Student: How does a nanobody grip a patch of β-strands where charged side chains lie among greasy and aromatic ones?

Tutor: It has to cover the nonpolar surface without leaving charges or backbone groups short of partners. That is the problem posed by this bacterial T9SS C-terminal target domain-containing protein. All structures and binding outcomes here are computed, not measured.

Student: The target sequence is: MLSVKPISENIPNEFQLYQNYPNPFNPSTEIKFSIPNDVHVNIRIYNLTGEEVLTLLDEDKTTGYYSIIFEGSNFASGVYFYKLEAGSFSDVKKMVLIK

The starting nanobody, our first baseline, is: QVQLQESGGGLVQAGGSLRLSCAASGNFSSLYLTGWYRQAPGKERELVASISIFGGTNYADSVKGRFTISRDNAKNTVYLQMNSLKPEDTAVYYCAAEEYKGGVRVWGYRMPADYWGQGTQVTVSS

The two are predicted to dock like this:
């Protein structure tokens, strides 16, 4: 019988938005974040001029550590920003797409 | 589907080295995360090391600096180089993999994998 420790032992203490990896990226990158209590989570992607070009995530999440992949194939090379909004928490990071 | 086959286990004296191999067959390109778990008698299975499709690695604290995980896409194989082995490294080592299915995933070394190998015994004698 094989057992793996339950997910509940992996509970974050605070909201956090991590720097994407890889960065620079071509054409895909992983965005990680943590959610310390149940909340509606939104991740939006913006270009250099501040225009939203994609809503990457917009859903309720329970407590946990999460990741999502941004697929940049249909976007031009350049600087982008990704913003996490979760309740009153908000943070933004820069990422660089180089095709 | 993906099948995982471990090899490279065995008996080694403390301070020695082994290299484990995990060969994947089937749809290897669908695997986001591949890694090694181990289970010693009477203990829970624990994550040892993992490597993502992007090359990012993660290690258990107990093996940092001694073990190195690597990935060879041409051979559809993941390796665990184990140096400076200690008797407490004695366990059955399992290759495991998480398939990428899109959307949001939970991350961390304590999450279940989608595929498992049958295990290979590593025994480190004092």
């Amino acid at each position: 019988m094989l057992s793996v420790k339950p997910i509940s032992e992996n509970i974050p203490n605070e909201f956090q938005l991590y720097q994407n990896y890889p960065n620079p990226f071509n054409p895909s990158t992983e965005i990680k974040f943590s959610i310390p209590n149940d909340v509606h989570v939104n991740i939006r992607i913006y270009n250099l001029t501040g225009e939203e070009v994609l809503t990457l995530l917009d859903e309720d999440k329970t407590t946990g550590y999460y990741s999502i992949i941004f697929e940049g194939s249909n976007f031009a090379s350049g600087v982008y920003f990704y913003k996490l909004e979760a309740g009153s928490f908000s943070d933004v990071k820069k990422m660089v797409l180089i095709k | 589907q993906v099948q995982l086959q471990e090899s490279g286990g065995g008996l080694v004296q403390a301070g020695g080295s082994l290299r484990l191999s995990c060969a994947a067959s089937g749809n290897f390109s669908s695997l986001y995360l591949t890694g090694w778990y181990r289970q010693a008698p009477g203990k829970e299975r624990e994550l040892v090391a993992s490597i993502s499709i992007f090359g990012g690695t993660n290690y258990a604290d107990s093996v940092k600096g001694r073990f190195t995980i690597s990935r060879d896409n041409a051979k559809n194989t993941v390796y665990l180089q184990m140096n400076s082995l200690k008797p407490e490294d004695t366990a059955v080592y399992y290759c495991a993999a998480e398939e990428y299915k899109g959307g949001v995933r939970v991350w961390g070394y304590r999450m279940p994998a989608d595929y498992w190998g049958q295990g290979t015994q590593v025994t480190v004698s004092s």

Numbering runs sequentially along each chain, not by an antibody scheme. The first step combines Y100D and W107Y in the binder's CDR3 loop. Tyr100 rests on target Ile69, while Trp107 lies against target Tyr18, Lys32 and Tyr65 through Ser67. Is this an upgrade?

Tutor: No, it's a predicted downgrade, with no reliable placement on the target. Both replacements shrink aromatic surface, which may matter, but their effects can't be separated.

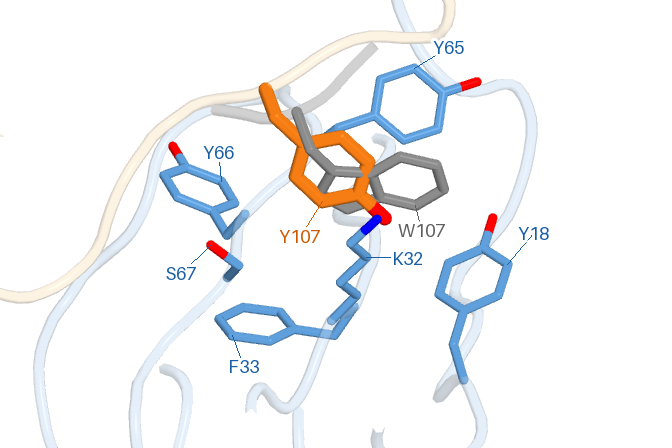
W107Y near target Tyr18, Lys32 and Tyr66, with the old side chain gray, the new one orange and target residues blue. Each close-up shows one of several predicted models, with close polar atoms joined by dashes; only those that persist from model to model count as bonds in the text.

Student: Can Y100W with R105P be regarded as beneficial? Besides Tyr100, this replaces Arg105, which forms a salt bridge with target Glu30 and pairs backbones with target Ser67.

Tutor: No, it is predicted to be detrimental, and the binding geometry becomes uncertain. Proline lacks an amide hydrogen and could disrupt that pairing, though tryptophan may share the blame.

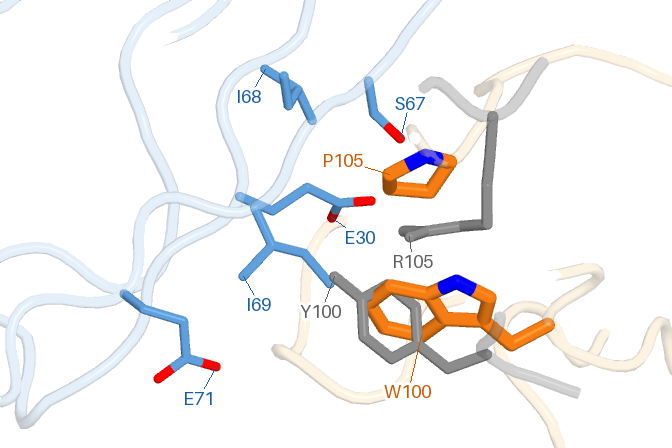
R105P and Y100W near target Glu30, Ser67 and Ile69.

Student: Predict the consequence of R110S. This CDR3 arginine only grazes target Val4 and Lys5.

Tutor: Probably no change in engagement. Serine brushes target Pro6 and Ile7 instead, so the position seems peripheral. The baseline stays.

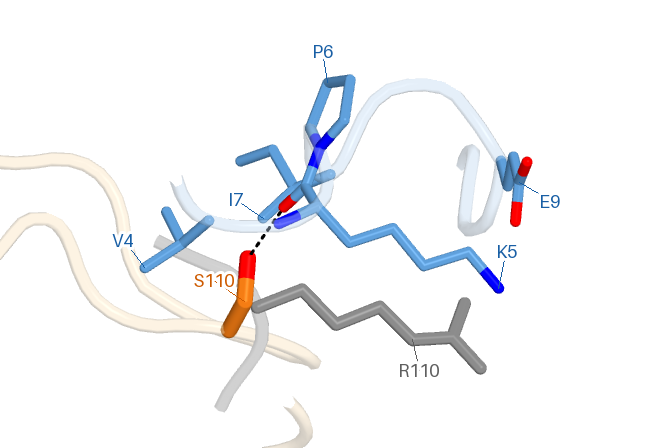
R110S beside target Val4 through Ile7.

Student: Would you expect G103S to destabilise the complex? Gly103, in CDR3, skims target Ser67 and Ile68.

Tutor: Yes, the complex is likely destabilised, with no dependable arrangement emerging. Such faint contacts don't explain that; perhaps the loop needs a backbone shape that glycine adopts most easily.

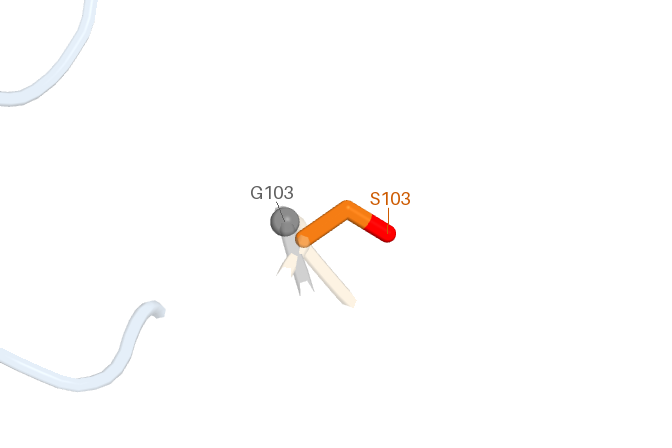
G103S, with no target residue near enough to draw.

Student: Its neighbour Val104 nestles against target Leu57, Tyr66 and Ile68. Is V104P worse at binding than the baseline?

Tutor: Yes, it is predicted to be worse, and its docking is unresolved. Proline is also nonpolar, so I suspect its restricted backbone.

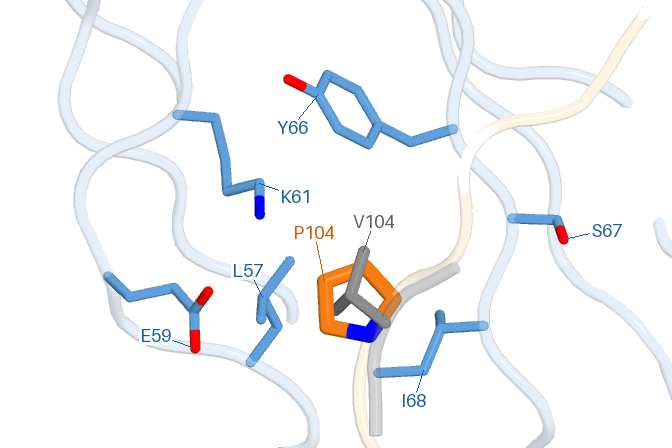
V104P near target Leu57, Tyr66 and Ile68.

Student: With F54G and W107M, is binding tightened or loosened? Alongside Trp107, this replaces CDR2's Phe54, which covers target Tyr21, Pro22, Ser28 through Glu30, and Ile69.

Tutor: Loosened, by the look of the prediction, which finds no convincing fit. Losing two broadly contacting aromatic side chains at once is a plausible cause.

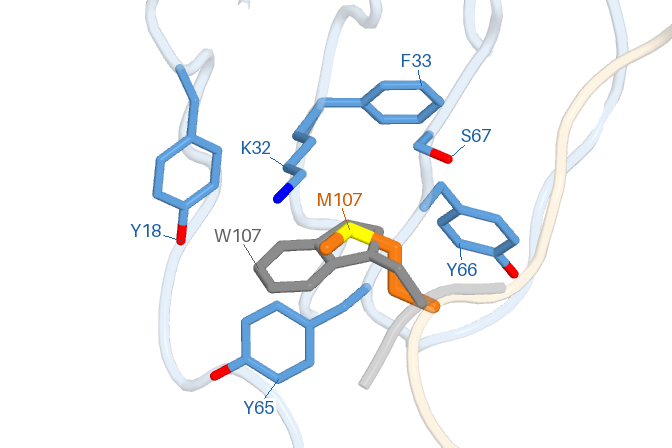
W107M near target Tyr18, Lys32 and Tyr66.

Student: Is G103A with V106I an upgrade? Gly103 makes its faint contacts, and Val106 in the same loop leans on target Tyr66.

Tutor: No, it's a predicted downgrade, without a trustworthy complex. Each replacement adds just one carbon. Since serine at 103 also fared badly, I suspect the lost glycine, but isoleucine isn't cleared.

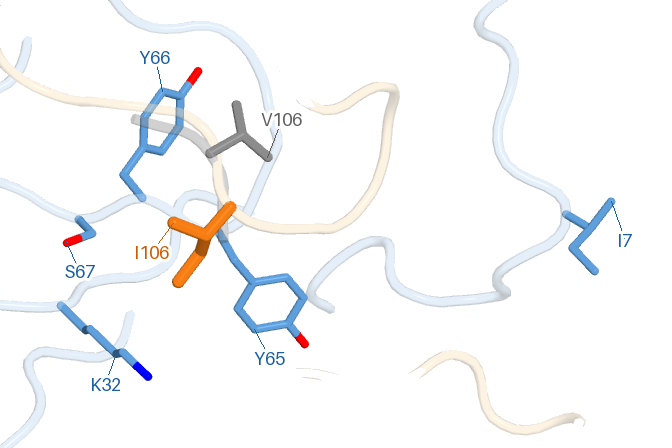
V106I near target Tyr65 and Tyr66.

Student: Can F54W be regarded as beneficial? It puts a larger aromatic where Phe54 meets target Tyr21, Pro22 and their neighbours.

Tutor: No, it is predicted to be detrimental, leaving the binder's position in doubt. The spot may accommodate one ring but not tryptophan's fused pair.

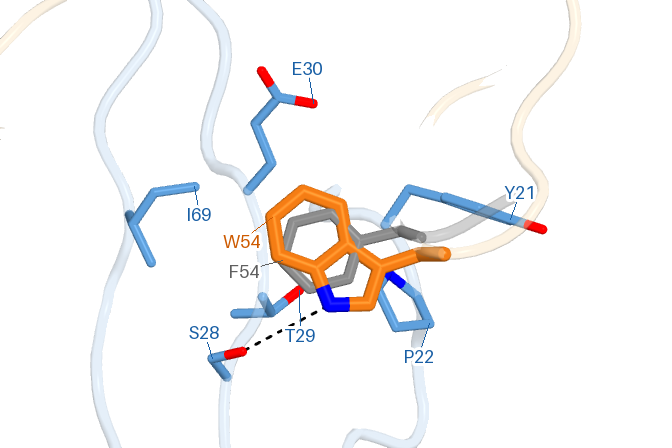
F54W among target Tyr21, Pro22, Glu30 and Ile69.

Student: Predict the consequence of V104Y, V106F and G108H together. Both valines touch target Tyr66, and Gly108 grazes target Asn10.

Tutor: Probably weaker engagement, with no clear binding mode. Three new rings may overcrowd this stretch of CDR3.

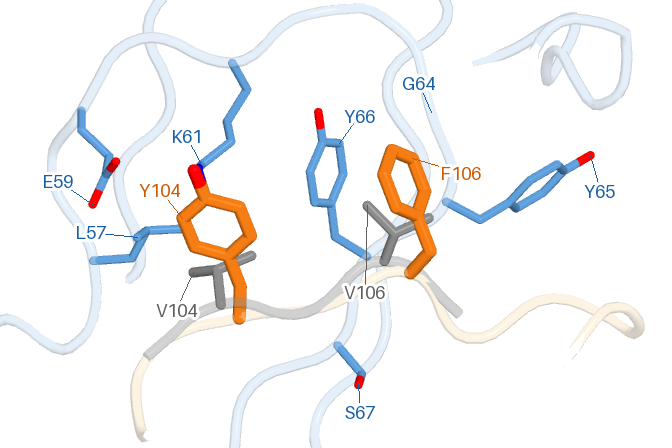
V104Y and V106F near target Leu57, Lys61, Tyr65 and Tyr66.

Student: Would you expect G56E to destabilise the complex? Gly56, in CDR2, has only a glancing contact with target Tyr21.

Tutor: No, the complex is likely stabilised. Glutamate lies against Tyr21 and forms a salt bridge with target Lys32, apparently outweighing repulsion from nearby target Glu30. This becomes the baseline.

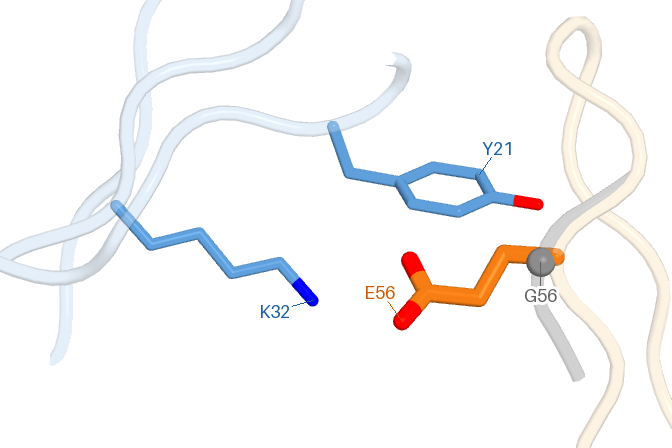
G56E beside target Tyr21 and Lys32.

Student: Is a variant with Y100K, V104T and P112D worse than that baseline? Tyr100 touches target Ile69, Val104 sits by target Leu57 and Ile68, and CDR3's Pro112 has no steady contact.

Tutor: No, it is predicted to be better, and all three carry forward. Lys100 keeps the Ile69 contact and adds a salt bridge to target Glu71. Thr104, shaped like valine, stays against Leu57 and Ile68, reaches target Phe33 and hydrogen-bonds to target Lys61. Asp112 makes no steady contact. The new polar pairings may explain the gain, although Arg105 loses its salt bridge and the binder's framework releases target Leu2.

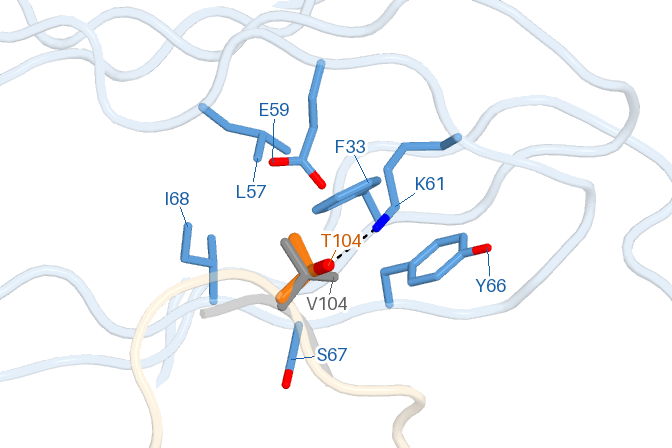
V104T among target Phe33, Leu57, Lys61 and Ile68.

Student: With T57S and V106P, is binding tightened or loosened? Thr57 in CDR2 has no steady contact, and Val106 leans on target Tyr66.

Tutor: Tightened, by the look of the model, so both join the baseline. Ser57 still has no steady partner, Pro106 only brushes target Tyr65 and Tyr66, and binder Arg110 loses contact with target Ile7. The contacts don't explain the gain; proline might hold the loop in a useful shape.

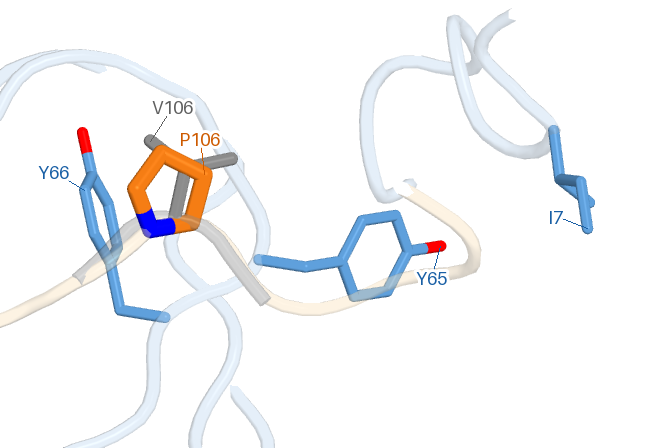
V106P near target Ile7, Tyr65 and Tyr66.

Student: Is combining Y32F, E56L and P106G an upgrade? Binder Tyr32, in CDR1, hydrogen-bonds to target Glu30, Glu56 pairs with target Lys32, and Pro106 brushes target Tyr65 and Tyr66.

Tutor: No, it's a large predicted downgrade. The binder shifts, and Phe54 leaves target Ile69. Phe32 touches target Glu30 and Ile69 without the hydrogen bond, Leu56 meets target Tyr21 without the salt bridge, and Gly106 makes little contact. Lost polar bonds and a floppier loop could all contribute.

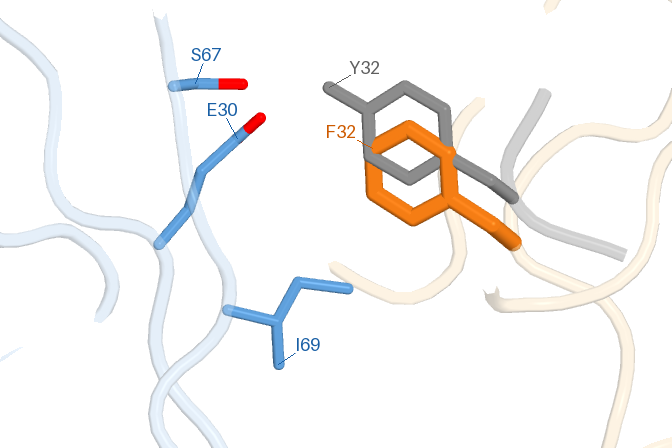
Y32F near target Glu30, Ser67 and Ile69.

Student: Can G103P be regarded as beneficial? Gly103 still just skims target Ser67 and Ile68.

Tutor: No, it is predicted to be strongly detrimental. Proline adds faint contacts with target Leu57 and Glu59, but Lys100 comes off target Ile69 and Thr104 off target Phe33. That suggests a distorted loop.

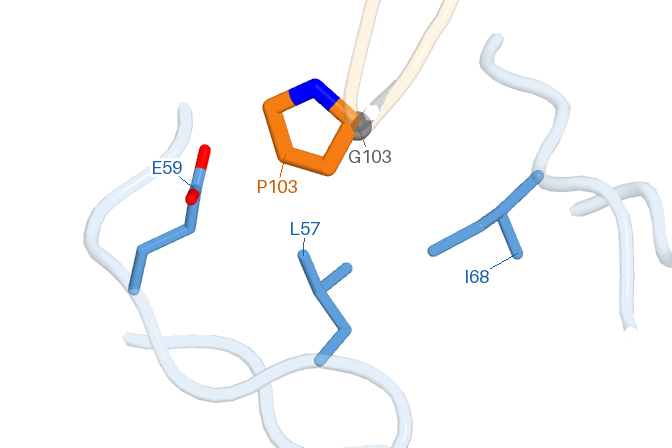
G103P near target Leu57, Glu59 and Ile68.

Student: Predict the consequence of W107Q alone. Trp107 spans target Tyr18, Lys32 and Tyr65 through Ser67, pairing backbones with Tyr65.

Tutor: Probably weaker engagement. Glutamine keeps the pairing and most contacts, even adding a hydrogen bond to Ser67, but loses Tyr18. The broad indole surface seems worth more than that bond.

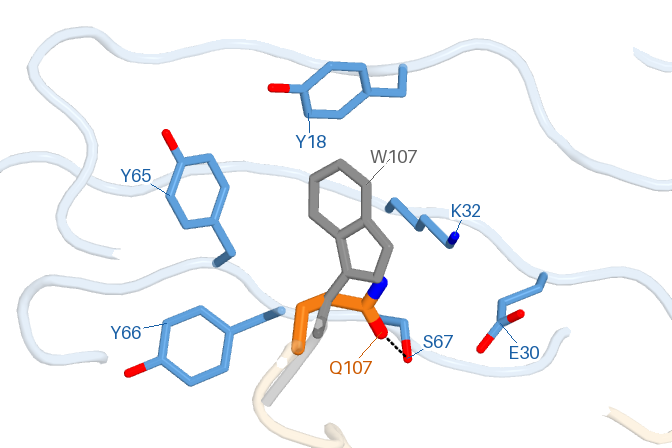
W107Q near target Tyr18, Lys32 and Ser67.

Student: Would you expect Y32H, F54A and G103L to destabilise the complex? Binder Tyr32 bonds to target Glu30, Phe54 covers the patch around target Pro22, and Gly103 skims target Ser67 and Ile68.

Tutor: Yes, the complex is likely destabilised, and greatly. His32 loses the hydrogen bond, Ala54 retains only target Thr29 and Glu30, and Leu103 meets target Leu57. Lys100 slips off target Ile69. Binder Ser52 and Ile53 pick up target Glu30 and Ile69 respectively, apparently too little to compensate.

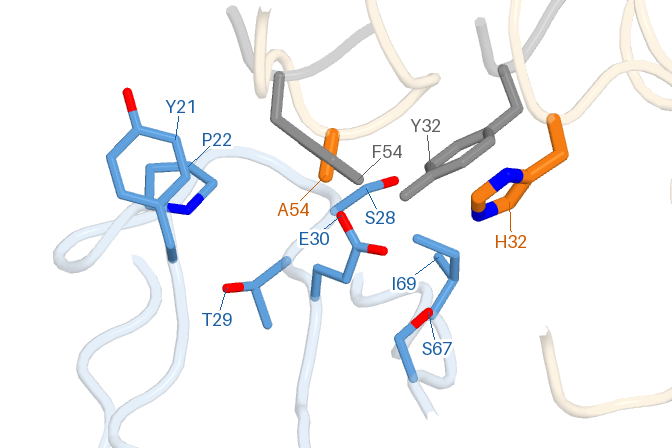
F54A and Y32H near target Tyr21, Pro22, Glu30 and Ile69.

Student: Which design comes out best, and what does this target want?

Tutor: The one carrying G56E, T57S, Y100K, V104T, V106P and P112D. It is predicted to bind far better than the start, with moderate confidence in its interface: QVQLQESGGGLVQAGGSLRLSCAASGNFSSLYLTGWYRQAPGKERELVASISIFGESNYADSVKGRFTISRDNAKNTVYLQMNSLKPEDTAVYYCAAEEKKGGTRPWGYRMDADYWGQGTQVTVSS

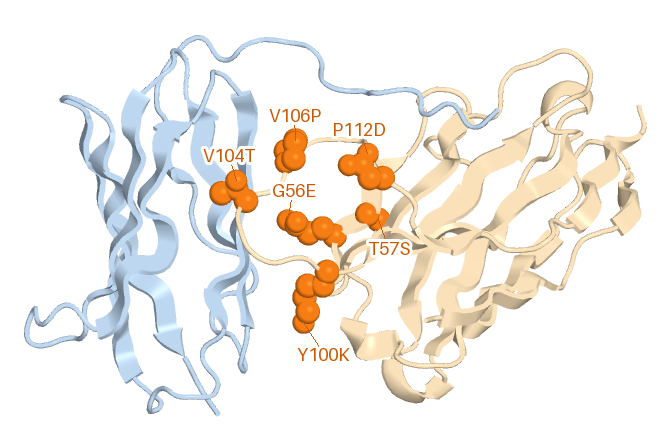
The whole final complex, target pale blue and binder pale orange, with side chains that differ from the start as orange spheres.

Tutor: The predictions favor two aromatic anchors on the binder: phenylalanine at 54 over target Tyr21 and Pro22, and tryptophan at 107 reaching target Tyr18. Binder residues 105 and 107 pair backbones with target Ser67 and Tyr65. Around these, they favor matched polar groups: Glu56 for target Lys32, Tyr32 for target Glu30, Lys100 for target Glu71, and a compact Thr104 for target Lys61. Proline suits 106 in the best design. Only Glu56 among the retained replacements was isolated, and Tyr32 was never changed alone, so the other polar assignments and Pro106 are less certain.

The predictions argue against replacing binder Gly103, resizing either anchor, or putting proline at 104, and more tentatively against proline at 105 or crowding CDR3 with extra rings.